# Side-chain swaps in a nanobody against a Vibrio protein

The target is a phage tail assembly chaperone-like domain-containing protein from Vibrio.

Target sequence: MNKMIKNWIYNGIHLMNFPVSNTDDGGRKMNKSLSPEFLTAAYQEERWSEVRAERDALIAATNSIYMRHSREIRSGKIVDDVDNRTTLSSSDLTKLDSYVQTLADIPQQFSDPDAVVLPPFPEF

Starting nanobody, numbered sequentially rather than by an antibody scheme: QLQLVESGGGLVQAGGSMRLSCAASRNDNFNRMGWHRQAPGKQRELVAKIIYPATNYADSVKGRFTISRDNTKNTVYLQMNSLKVEDTAVYYCAASNRFGSFDYWGQGTQVTVSS

In silico complex, binder last:
């Protein structure tokens, strides 16, 4: 797989899909002033930005679950059927807390953004 | 071999609706699934993705398309409403268990929107 910097603003120029290899399809060096270390760093910065954006969206999606649980407990409005309640059991909350913590810890657990494995959403 | 199999494409009039489905051929449960499309002579673009419960849409389809999934069937759906001629493309299902990229791709299904 050829690693690409998808959307890169370099020296005021928008470079799209710039290969980290710094070579075109014919094997020619595309820009001799770009070091491998600089290209790798630019690539990893973009990849971490993408990982963090998706991670943050997942954490944000859980906020509504927590808020609904708390609101329904506080208001007492879940009285119809235990099997159809929107409140989470203590066990379900523990699973959700663990999921959120795993997401929050991703930047601390991985040095390579391409090695990050997506934790599955828990089943209740 | 793992395969993603799309279905539901075809010809539809502008303003109409269509639902695409995609199922994995094995019992793999993918956490991240999505739809891309490619019009003739254009680059493939993301249409929608779902990492339950989060969803994300291309600006050009927001409010018209809805992605959803059925984990019990390992199936993802794309409901397309208010279709436009510009939506004409081959639609590809994609899946992964990694952030930021899709590891598995379907063969595509043609959607043609006529005026």
């Amino acid at each position: 797989m050829n690693k690409m910097i998808k959307n890169w603003i370099y020296n005021g120029i928008h470079l799209m899909n710039f290969p980290v290899s710094n070579t075109d399809d014919g094997g020619r060096k595309m820009n001799k002033s770009l070091s491998p270390e600089f290209l790798t760093a630019a690539y990893q910065e973009e990849r971490w930005s993408e990982v963090r954006a998706e991670r943050d969206a997942l954490i944000a999606a859980t906020n509504s679950i927590y808020m609904r649980h708390s609101r329904e407990i506080r208001s007492g409005k879940i009285v119809d059927d235990v099997d159809n309640r929107t409140t989470l059991s203590s066990s379900d909350l523990t699973k959700l807390d663990s999921y959120v913590q795993t997401l929050a810890d991703i930047p601390q657990q991985f040095s390579d953004p391409d090695a990050v494995v997506l934790p599955p959403f828990p089943e209740f | 071999q793992l395969q993603l199999v799309e279905s539901g494409g075809g010809l539809v009039q502008a303003g109409g609706s269509m639902r695409l489905s995609c199922a994995a051929s094995r019992n793999d449960n993918f956490n991240r699934m999505g739809w891309h499309r490619q019009a003739p002579g254009k680059q493939r673009e993301l249409v929608a993705k779902i990492i339950y419960p989060a969803t994300n849409y291309a600006d050009s389809v927001k409010g018209r398309f809805t992605i959803s999934r059925d984990n019990t069937k390992n199936t993802v759906y794309l409901q397309m409403n208010s279709l436009k001629v510009e939506d004409t493309a081959v639609y590809y299902c994609a899946a992964s268990n990694r952030f930021g990229s899709f590891d598995y791709w379907g063969q595509g299904t043609q959607v043609t929107v006529s005026s």

Every structure and outcome described here is computed, and none has been measured in an experiment.

1. The swaps p.Asn31Met + p.Arg32Ile + p.Tyr52Ile are predicted to impair binding severely. In the starting binder, CDR1 residue Asn31 hydrogen-bonds to the backbone of target Leu118, Arg32 forms a salt bridge with target Glu54, and Tyr52 in CDR2 rests on target Phe121. The variant has no reliable pose. Isoleucine cannot supply arginine's charge, a plausible cost, but the three effects cannot be separated. The starting design remains the current lead.

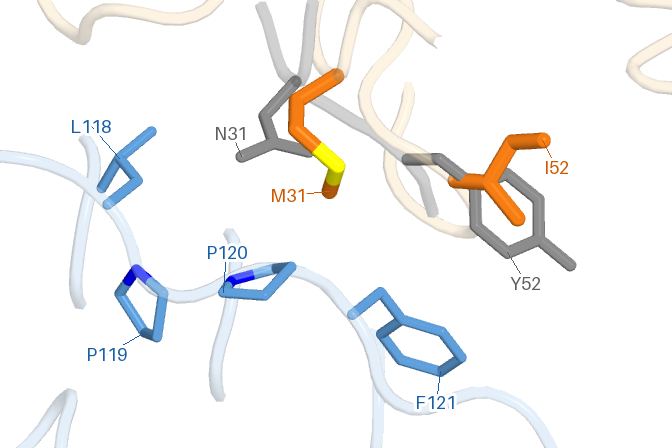
Binder swaps p.Asn31Met + p.Tyr52Ile near target Leu118, Pro120 and Phe121, with old side chains gray, new ones orange and target residues blue. Only one of the repeated predictions is pictured each time, with dashes for its possible hydrogen bonds; the text goes by what most predictions agree on, which may be fewer bonds.

2. A large drop in affinity is expected from p.Asn31Val + p.Phe99Leu + p.Gly100Asn. In the current lead's CDR3, Phe99 lies against a largely nonpolar target patch that includes Val51, Leu58, Val116 and Leu118, while the binder's Gly100 backbone bonds to target Glu54. Leucine offers less surface, and asparagine may restrict a turn that glycine allows, though the new complex is too uncertain to confirm either idea. The swaps are dropped.

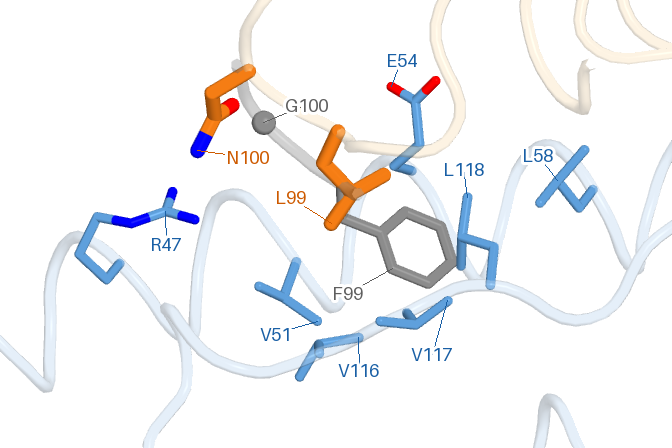
Binder swaps p.Phe99Leu + p.Gly100Asn with target Arg47, Val51, Glu54 and Leu118.

3. With p.Asn31Asp + p.Ile51Pro + p.Phe99Tyr, predicted binding is much poorer. Binder Ile51 normally touches target Glu54, Leu58 and Leu118. No dependable pose emerges, so any explanation is an inference: proline may distort the strand leading into CDR2, or the tyrosine hydroxyl may sit badly among nonpolar groups. The current lead stays.

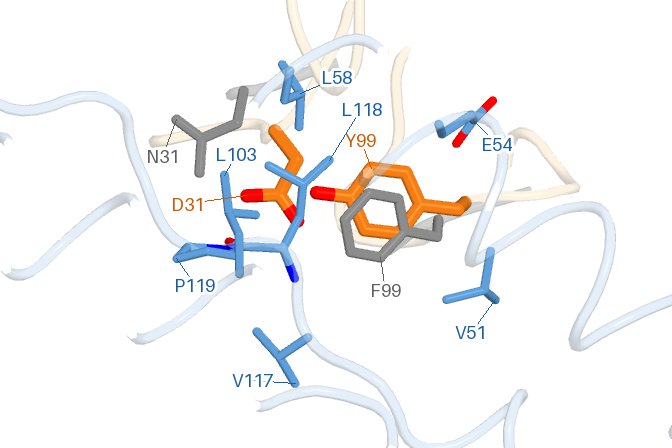
Binder swaps p.Asn31Asp + p.Phe99Tyr, laid onto the earlier pose, near target Val51, Glu54, Leu58 and Leu118.

4. The combination p.Ile51Ala + p.Ala54Ser + p.Arg98Val is expected to reduce affinity sharply. Binder Ala54 sits against target Ala57 and Leu58, whereas binder Arg98 only grazes the target. Shortening position 51 while making position 54 polar could weaken the hydrophobic face of CDR2, but the variant cannot be placed with confidence. Nothing is carried forward.

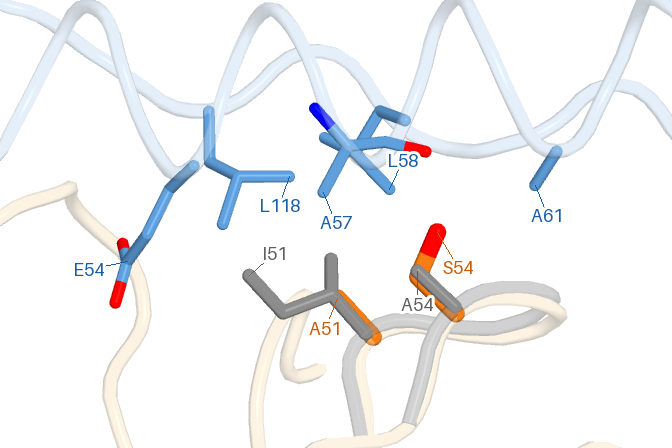
Binder swaps p.Ile51Ala + p.Ala54Ser, overlaid on the earlier pose, beside target Glu54, Ala57 and Leu58.

5. The pair p.Asn56Phe + p.Phe99Pro is predicted to improve binding. Binder Asn56 has no lasting contact, but phenylalanine there lies against target Glu54 and Ala57. Binder Pro99 keeps the backbone hydrogen bond to target Arg47 and still meets target Val51, Val116 and Leu118, while giving up the rest of the Phe99 footprint. Binder Asn31 also stops leaning on target Leu118. The added aromatic surface and a stiffer CDR3 may outweigh these losses, although neither swap is tested alone. Both enter the current lead.

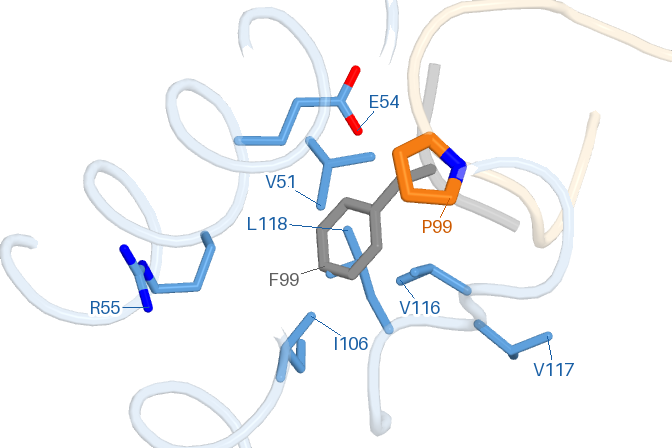
Binder swap p.Phe99Pro among target Val51, Glu54, Ile106, Val116 and Leu118.

6. Introducing p.Thr55Pro + p.Pro99Phe is expected to reduce affinity. Binder position 55 makes no steady contact before or after. The restored Phe99 regains target Glu54, Leu58 and Ile106 but lacks the backbone bond to target Arg47. Broader contact therefore need not mean a better prediction. Losing that bond may matter, as may a proline reshaping CDR2, and the current lead keeps Thr55 and Pro99.

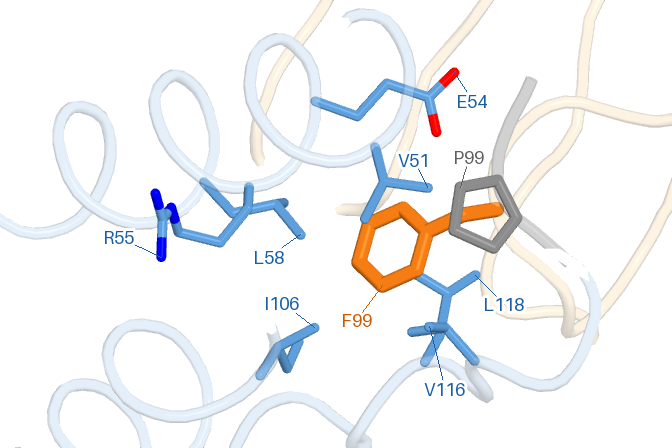
Binder swap p.Pro99Phe with target Val51, Glu54, Leu58 and Ile106.

7. On its own, p.Asn31Gly leaves predicted binding about the same. The hydrogen bond from binder Asn31 to the backbone of target Leu118 disappears, as does the contact between binder Pro53 and target Ala61. That bond seems to contribute little, perhaps because water can satisfy the same groups. The current lead retains Asn31.

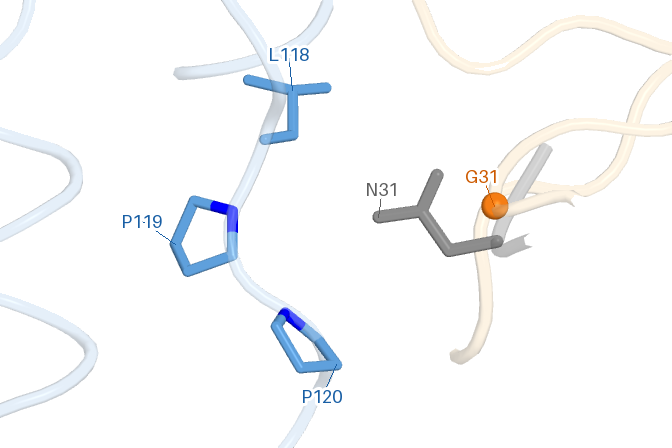
Binder swap p.Asn31Gly beside target Leu118, Pro119 and Pro120.

8. Together, p.Asn31Trp + p.Ile51Arg + p.Tyr52Trp are predicted to impair binding greatly. All three enlarge binder side chains that face target Leu58, Leu118 or Phe121, and arginine brings a charge to where isoleucine meets the two leucines. Crowding or a buried charge could be responsible, but there is no trustworthy pose to inspect. The set is discarded.

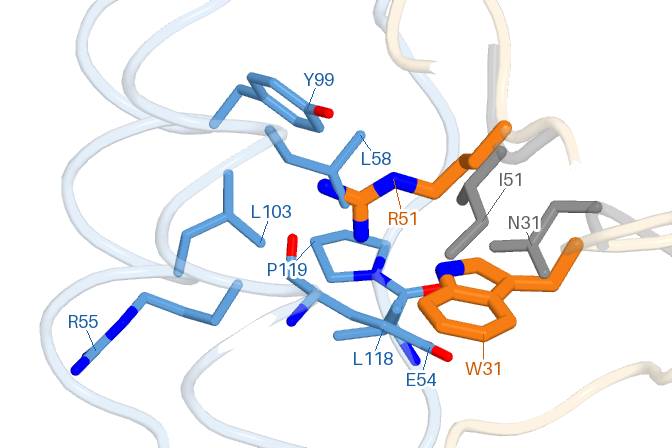
Binder swaps p.Asn31Trp + p.Ile51Arg, laid onto the earlier pose, near target Glu54, Leu58 and Leu118.

9. Affinity is expected to fall steeply with p.Pro53Gly + p.Arg98Ser + p.Pro99Leu. In the current lead, Pro53 touches target Ala61 and Phe121, and Pro99 holds CDR3 against target Arg47 and the neighbouring nonpolar patch. Replacing both prolines may loosen two loops at once, though the variant's contacts cannot be established. The current lead is unchanged.

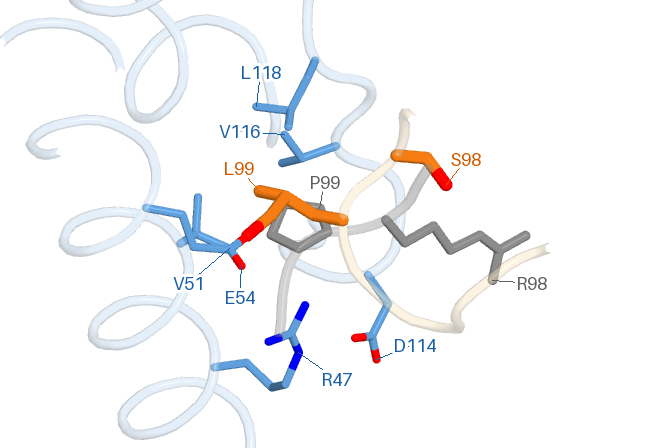
Binder swaps p.Arg98Ser + p.Pro99Leu with target Arg47, Val51, Asp114 and Val116.

10. The single swap p.Ala54Arg is predicted to impair binding severely. Binder Ala54 simply touches target Ala57. Arginine keeps that contact, hydrogen-bonds to the same residue's backbone and reaches target Ala61. Elsewhere, binder Pro99 gains target Glu54, while binder Ile51 loses target Leu118. A long, charged side chain probably suits this nonpolar stretch of helix poorly, despite its new bond. Alanine stays.

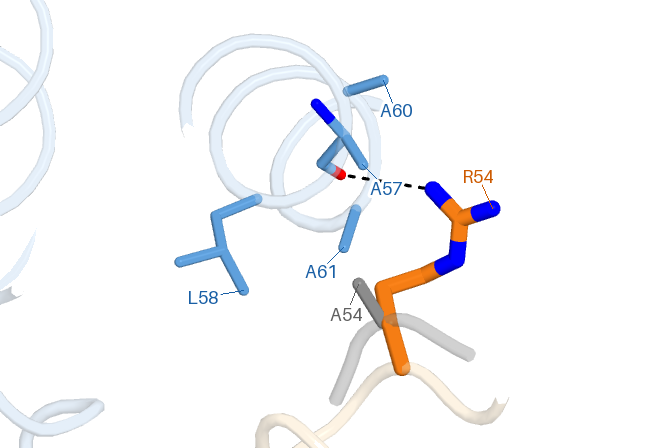
Binder swap p.Ala54Arg against target Ala57, Leu58, Ala60 and Ala61.

11. The single swap p.Pro53Val is expected to enhance affinity. Valine keeps the contact with target Phe121 and lets go of target Ala61, but the larger change involves its neighbour. Binder Tyr52 now lies against target Leu58 and Leu118 and bonds to the Leu118 backbone, taking over contacts lost by binder Ile51 and Asn31. Removing the proline ring may free CDR2 to seat the tyrosine better. Val53 joins the current lead.

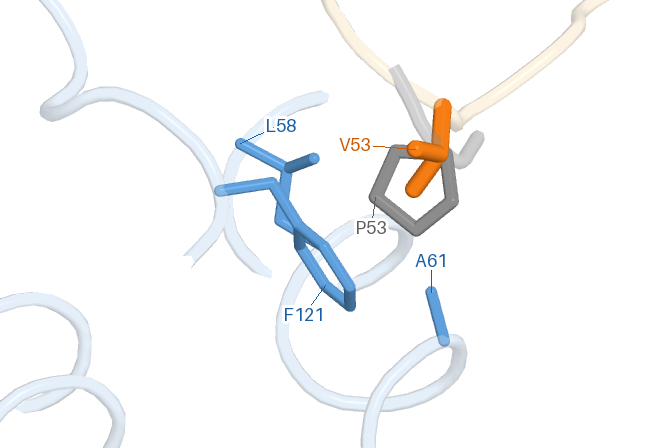
Binder swap p.Pro53Val near target Leu58, Ala61 and Phe121.

12. Predicted affinity is essentially unchanged by p.Ser101Tyr. Binder Ser101 has no steady partner, whereas tyrosine rests on target Lys6 and Arg47 and hydrogen-bonds to target Tyr43. The binder's Gly100 backbone also gains bonds to target Lys6 and Glu54. These added contacts do not explain the flat result, and the swap is not adopted in this trial.

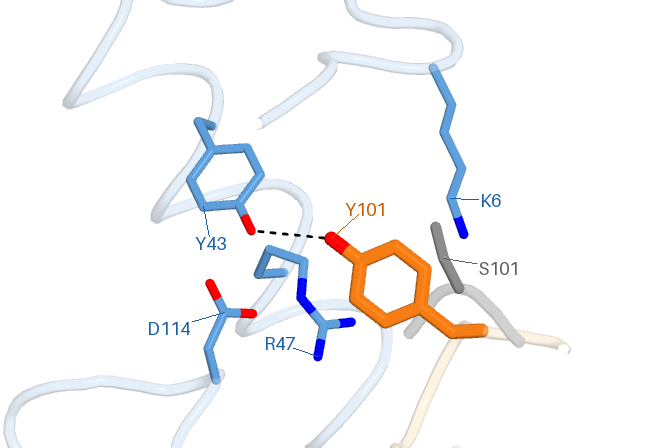
Binder swap p.Ser101Tyr with target Lys6, Tyr43, Arg47 and Asp114.

13. The set p.Ile51Trp + p.Pro99Tyr + p.Asp103Trp is expected to reduce affinity greatly. In the current lead, Ile51 meets target Glu54, Pro99 fits against target Val51, Val116 and Leu118, and Asp103 just brushes target Met1. Three large aromatics may be more than this arrangement can accommodate, although no credible pose shows where the trouble lies. None is kept.

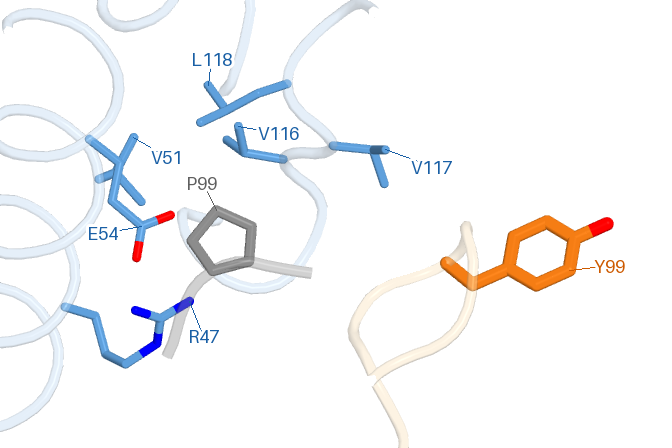
Binder swap p.Pro99Tyr, overlaid on the earlier pose, among target Arg47, Val51, Val116 and Leu118.

14. Little change in binding is predicted for p.Arg98Ser + p.Gly100Ser + p.Ser101Tyr. Binder Arg98 by now bonds to the backbone of target Asp114, and serine there loses the link. The new binder Ser100 bonds to Asp114 instead and touches target Arg47. Binder Tyr101 finds no lasting partner, and Pro99 loses target Leu118. Gains and losses may roughly cancel, and the current lead stands.

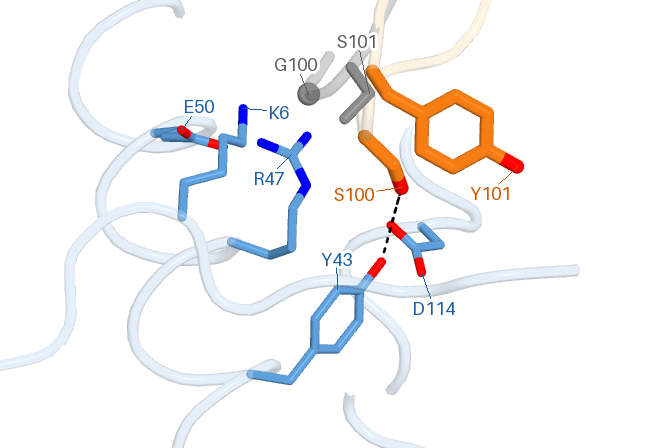
Binder swaps p.Gly100Ser + p.Ser101Tyr near target Lys6, Tyr43, Arg47 and Asp114.

15. Combining p.Ala54Phe + p.Arg98Tyr + p.Gly100Gln is predicted to impair binding heavily. Binder Ala54 lies close against target Ala57 and Leu58, where a phenyl ring may not fit, in keeping with the arginine result in trial 10. The other swaps replace the binder residue bonded to target Asp114 and a flexible glycine. Without a reliable pose the cause stays open, and all three are set aside.

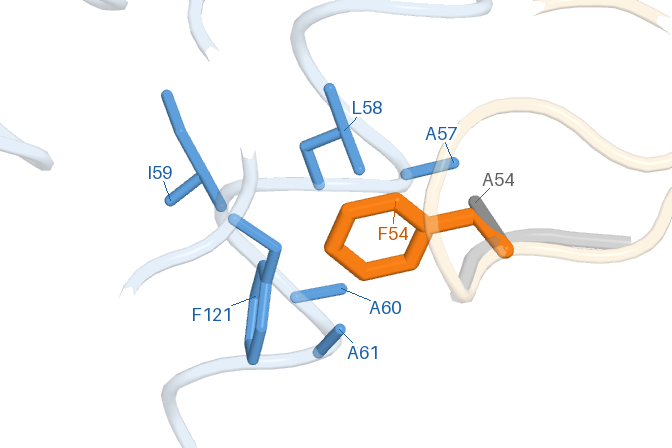
Binder swap p.Ala54Phe, laid onto the earlier pose, beside target Ala57, Leu58, Ala61 and Phe121.

16. Enhanced affinity is expected from p.Ile51Val + p.Ala54Val + p.Ser101Tyr. Binder Val51 still meets target Glu54, and binder Val54 still meets target Ala57 and Leu58. In CDR3, Tyr101 only skims target Arg47, while the Gly100 backbone gains a bond to target Lys6. Since the tyrosine alone is neutral in trial 12, the valines probably contribute, perhaps through a snugger fit along the helix, but their separate shares are unknown. All three pass into the current lead.

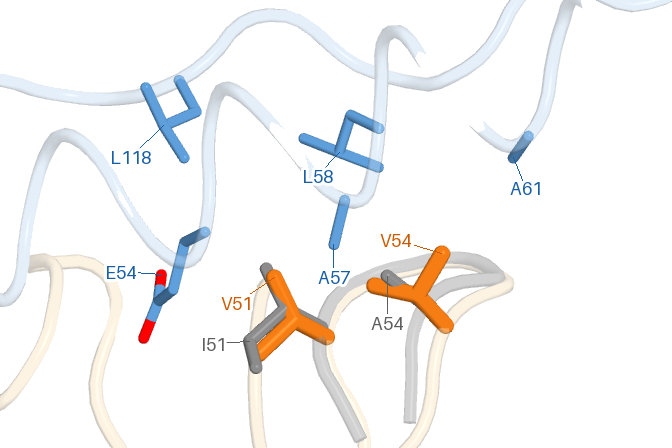
Binder swaps p.Ile51Val + p.Ala54Val against target Glu54, Ala57 and Leu58.

17. The swaps p.Asn31Ser + p.Tyr101Phe + p.Phe102Trp are predicted to improve binding. Without the hydroxyl, binder Phe101 settles against target Arg47 and Asp114, and binder Pro99 picks up target Glu54. Binder position 31 goes from glancing contact to nothing steady, and position 102 has no steady contact in either form. A better-seated ring at 101 is a reasonable explanation, though indirect effects of the other swaps cannot be excluded. This variant becomes the current lead.

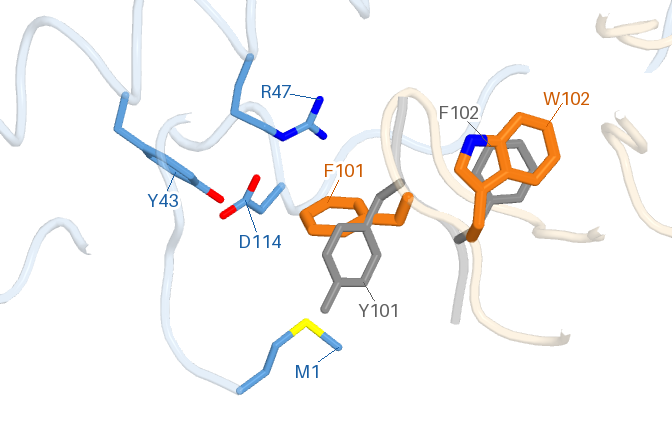
Binder swaps p.Tyr101Phe + p.Phe102Trp with target Met1, Tyr43, Arg47 and Asp114.

18. With p.Arg32Asn + p.Phe56Leu + p.Pro99Tyr, affinity is expected to be far lower. The swaps remove the binder's Arg32 salt bridge to target Glu54, the ring covering target Ala53, Glu54 and Ala57, and the compact proline in CDR3. All three original residues touch target Glu54, so disruption around it is a plausible cause, though the variant yields no dependable pose. The current lead is retained.

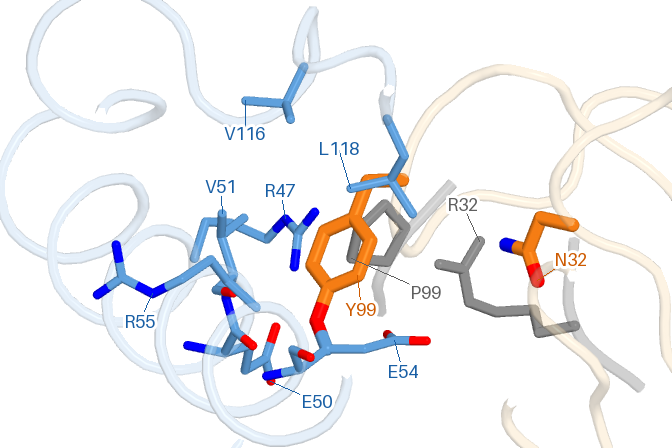
Binder swaps p.Arg32Asn + p.Pro99Tyr near target Arg47, Val51, Glu54 and Leu118.

The best design overall comes from trial 17 and is predicted to bind far better than the start, with a confidently modelled interface. It carries p.Asn31Ser + p.Ile51Val + p.Pro53Val + p.Ala54Val + p.Asn56Phe + p.Phe99Pro + p.Ser101Phe + p.Phe102Trp.

Final sequence: QLQLVESGGGLVQAGGSMRLSCAASRNDNFSRMGWHRQAPGKQRELVAKIVYVVTFYADSVKGRFTISRDNTKNTVYLQMNSLKVEDTAVYYCAASNRPGFWDYWGQGTQVTVSS

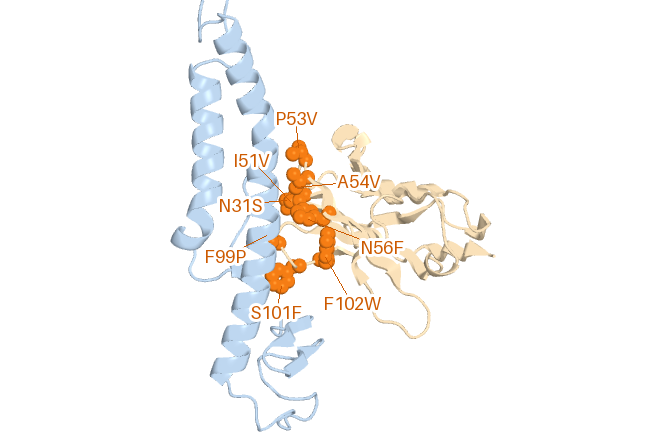
The whole final complex, with the target pale blue, the binder pale orange and side chains that differ from the start shown as orange spheres.

Against this target, the predictions favor a binder that surrounds the helical Glu54 with positive charge and nonpolar surface. Binder Arg32 and Lys49 supply the salt bridges, while Val51, Phe56 and Pro99 close in around the glutamate. In CDR2, the favored pattern is compact hydrophobic residues at 51, 53 and 54 alongside two aromatics: Phe56 on the target helix, and Tyr52 spanning target Leu58 and the Leu118 to Pro120 loop, with a hydrogen bond to that loop's backbone.

In CDR3, the predictions favor Pro99 and Gly100, whose backbones bond to target Arg47 and Lys6 respectively, followed by a phenyl ring at 101 against target Arg47 and Asp114. Binder position 31 can be small and need not make a hydrogen bond.

The clearest thing to avoid is arginine at binder position 54. Bulky residues at 51 or 54, leucine or tyrosine at 99, and loss of Arg32 also appear only in designs with much poorer predicted binding, although always alongside other swaps. Extra contacts alone are a poor guide, so judge each swap by what happens across the whole modelled interface.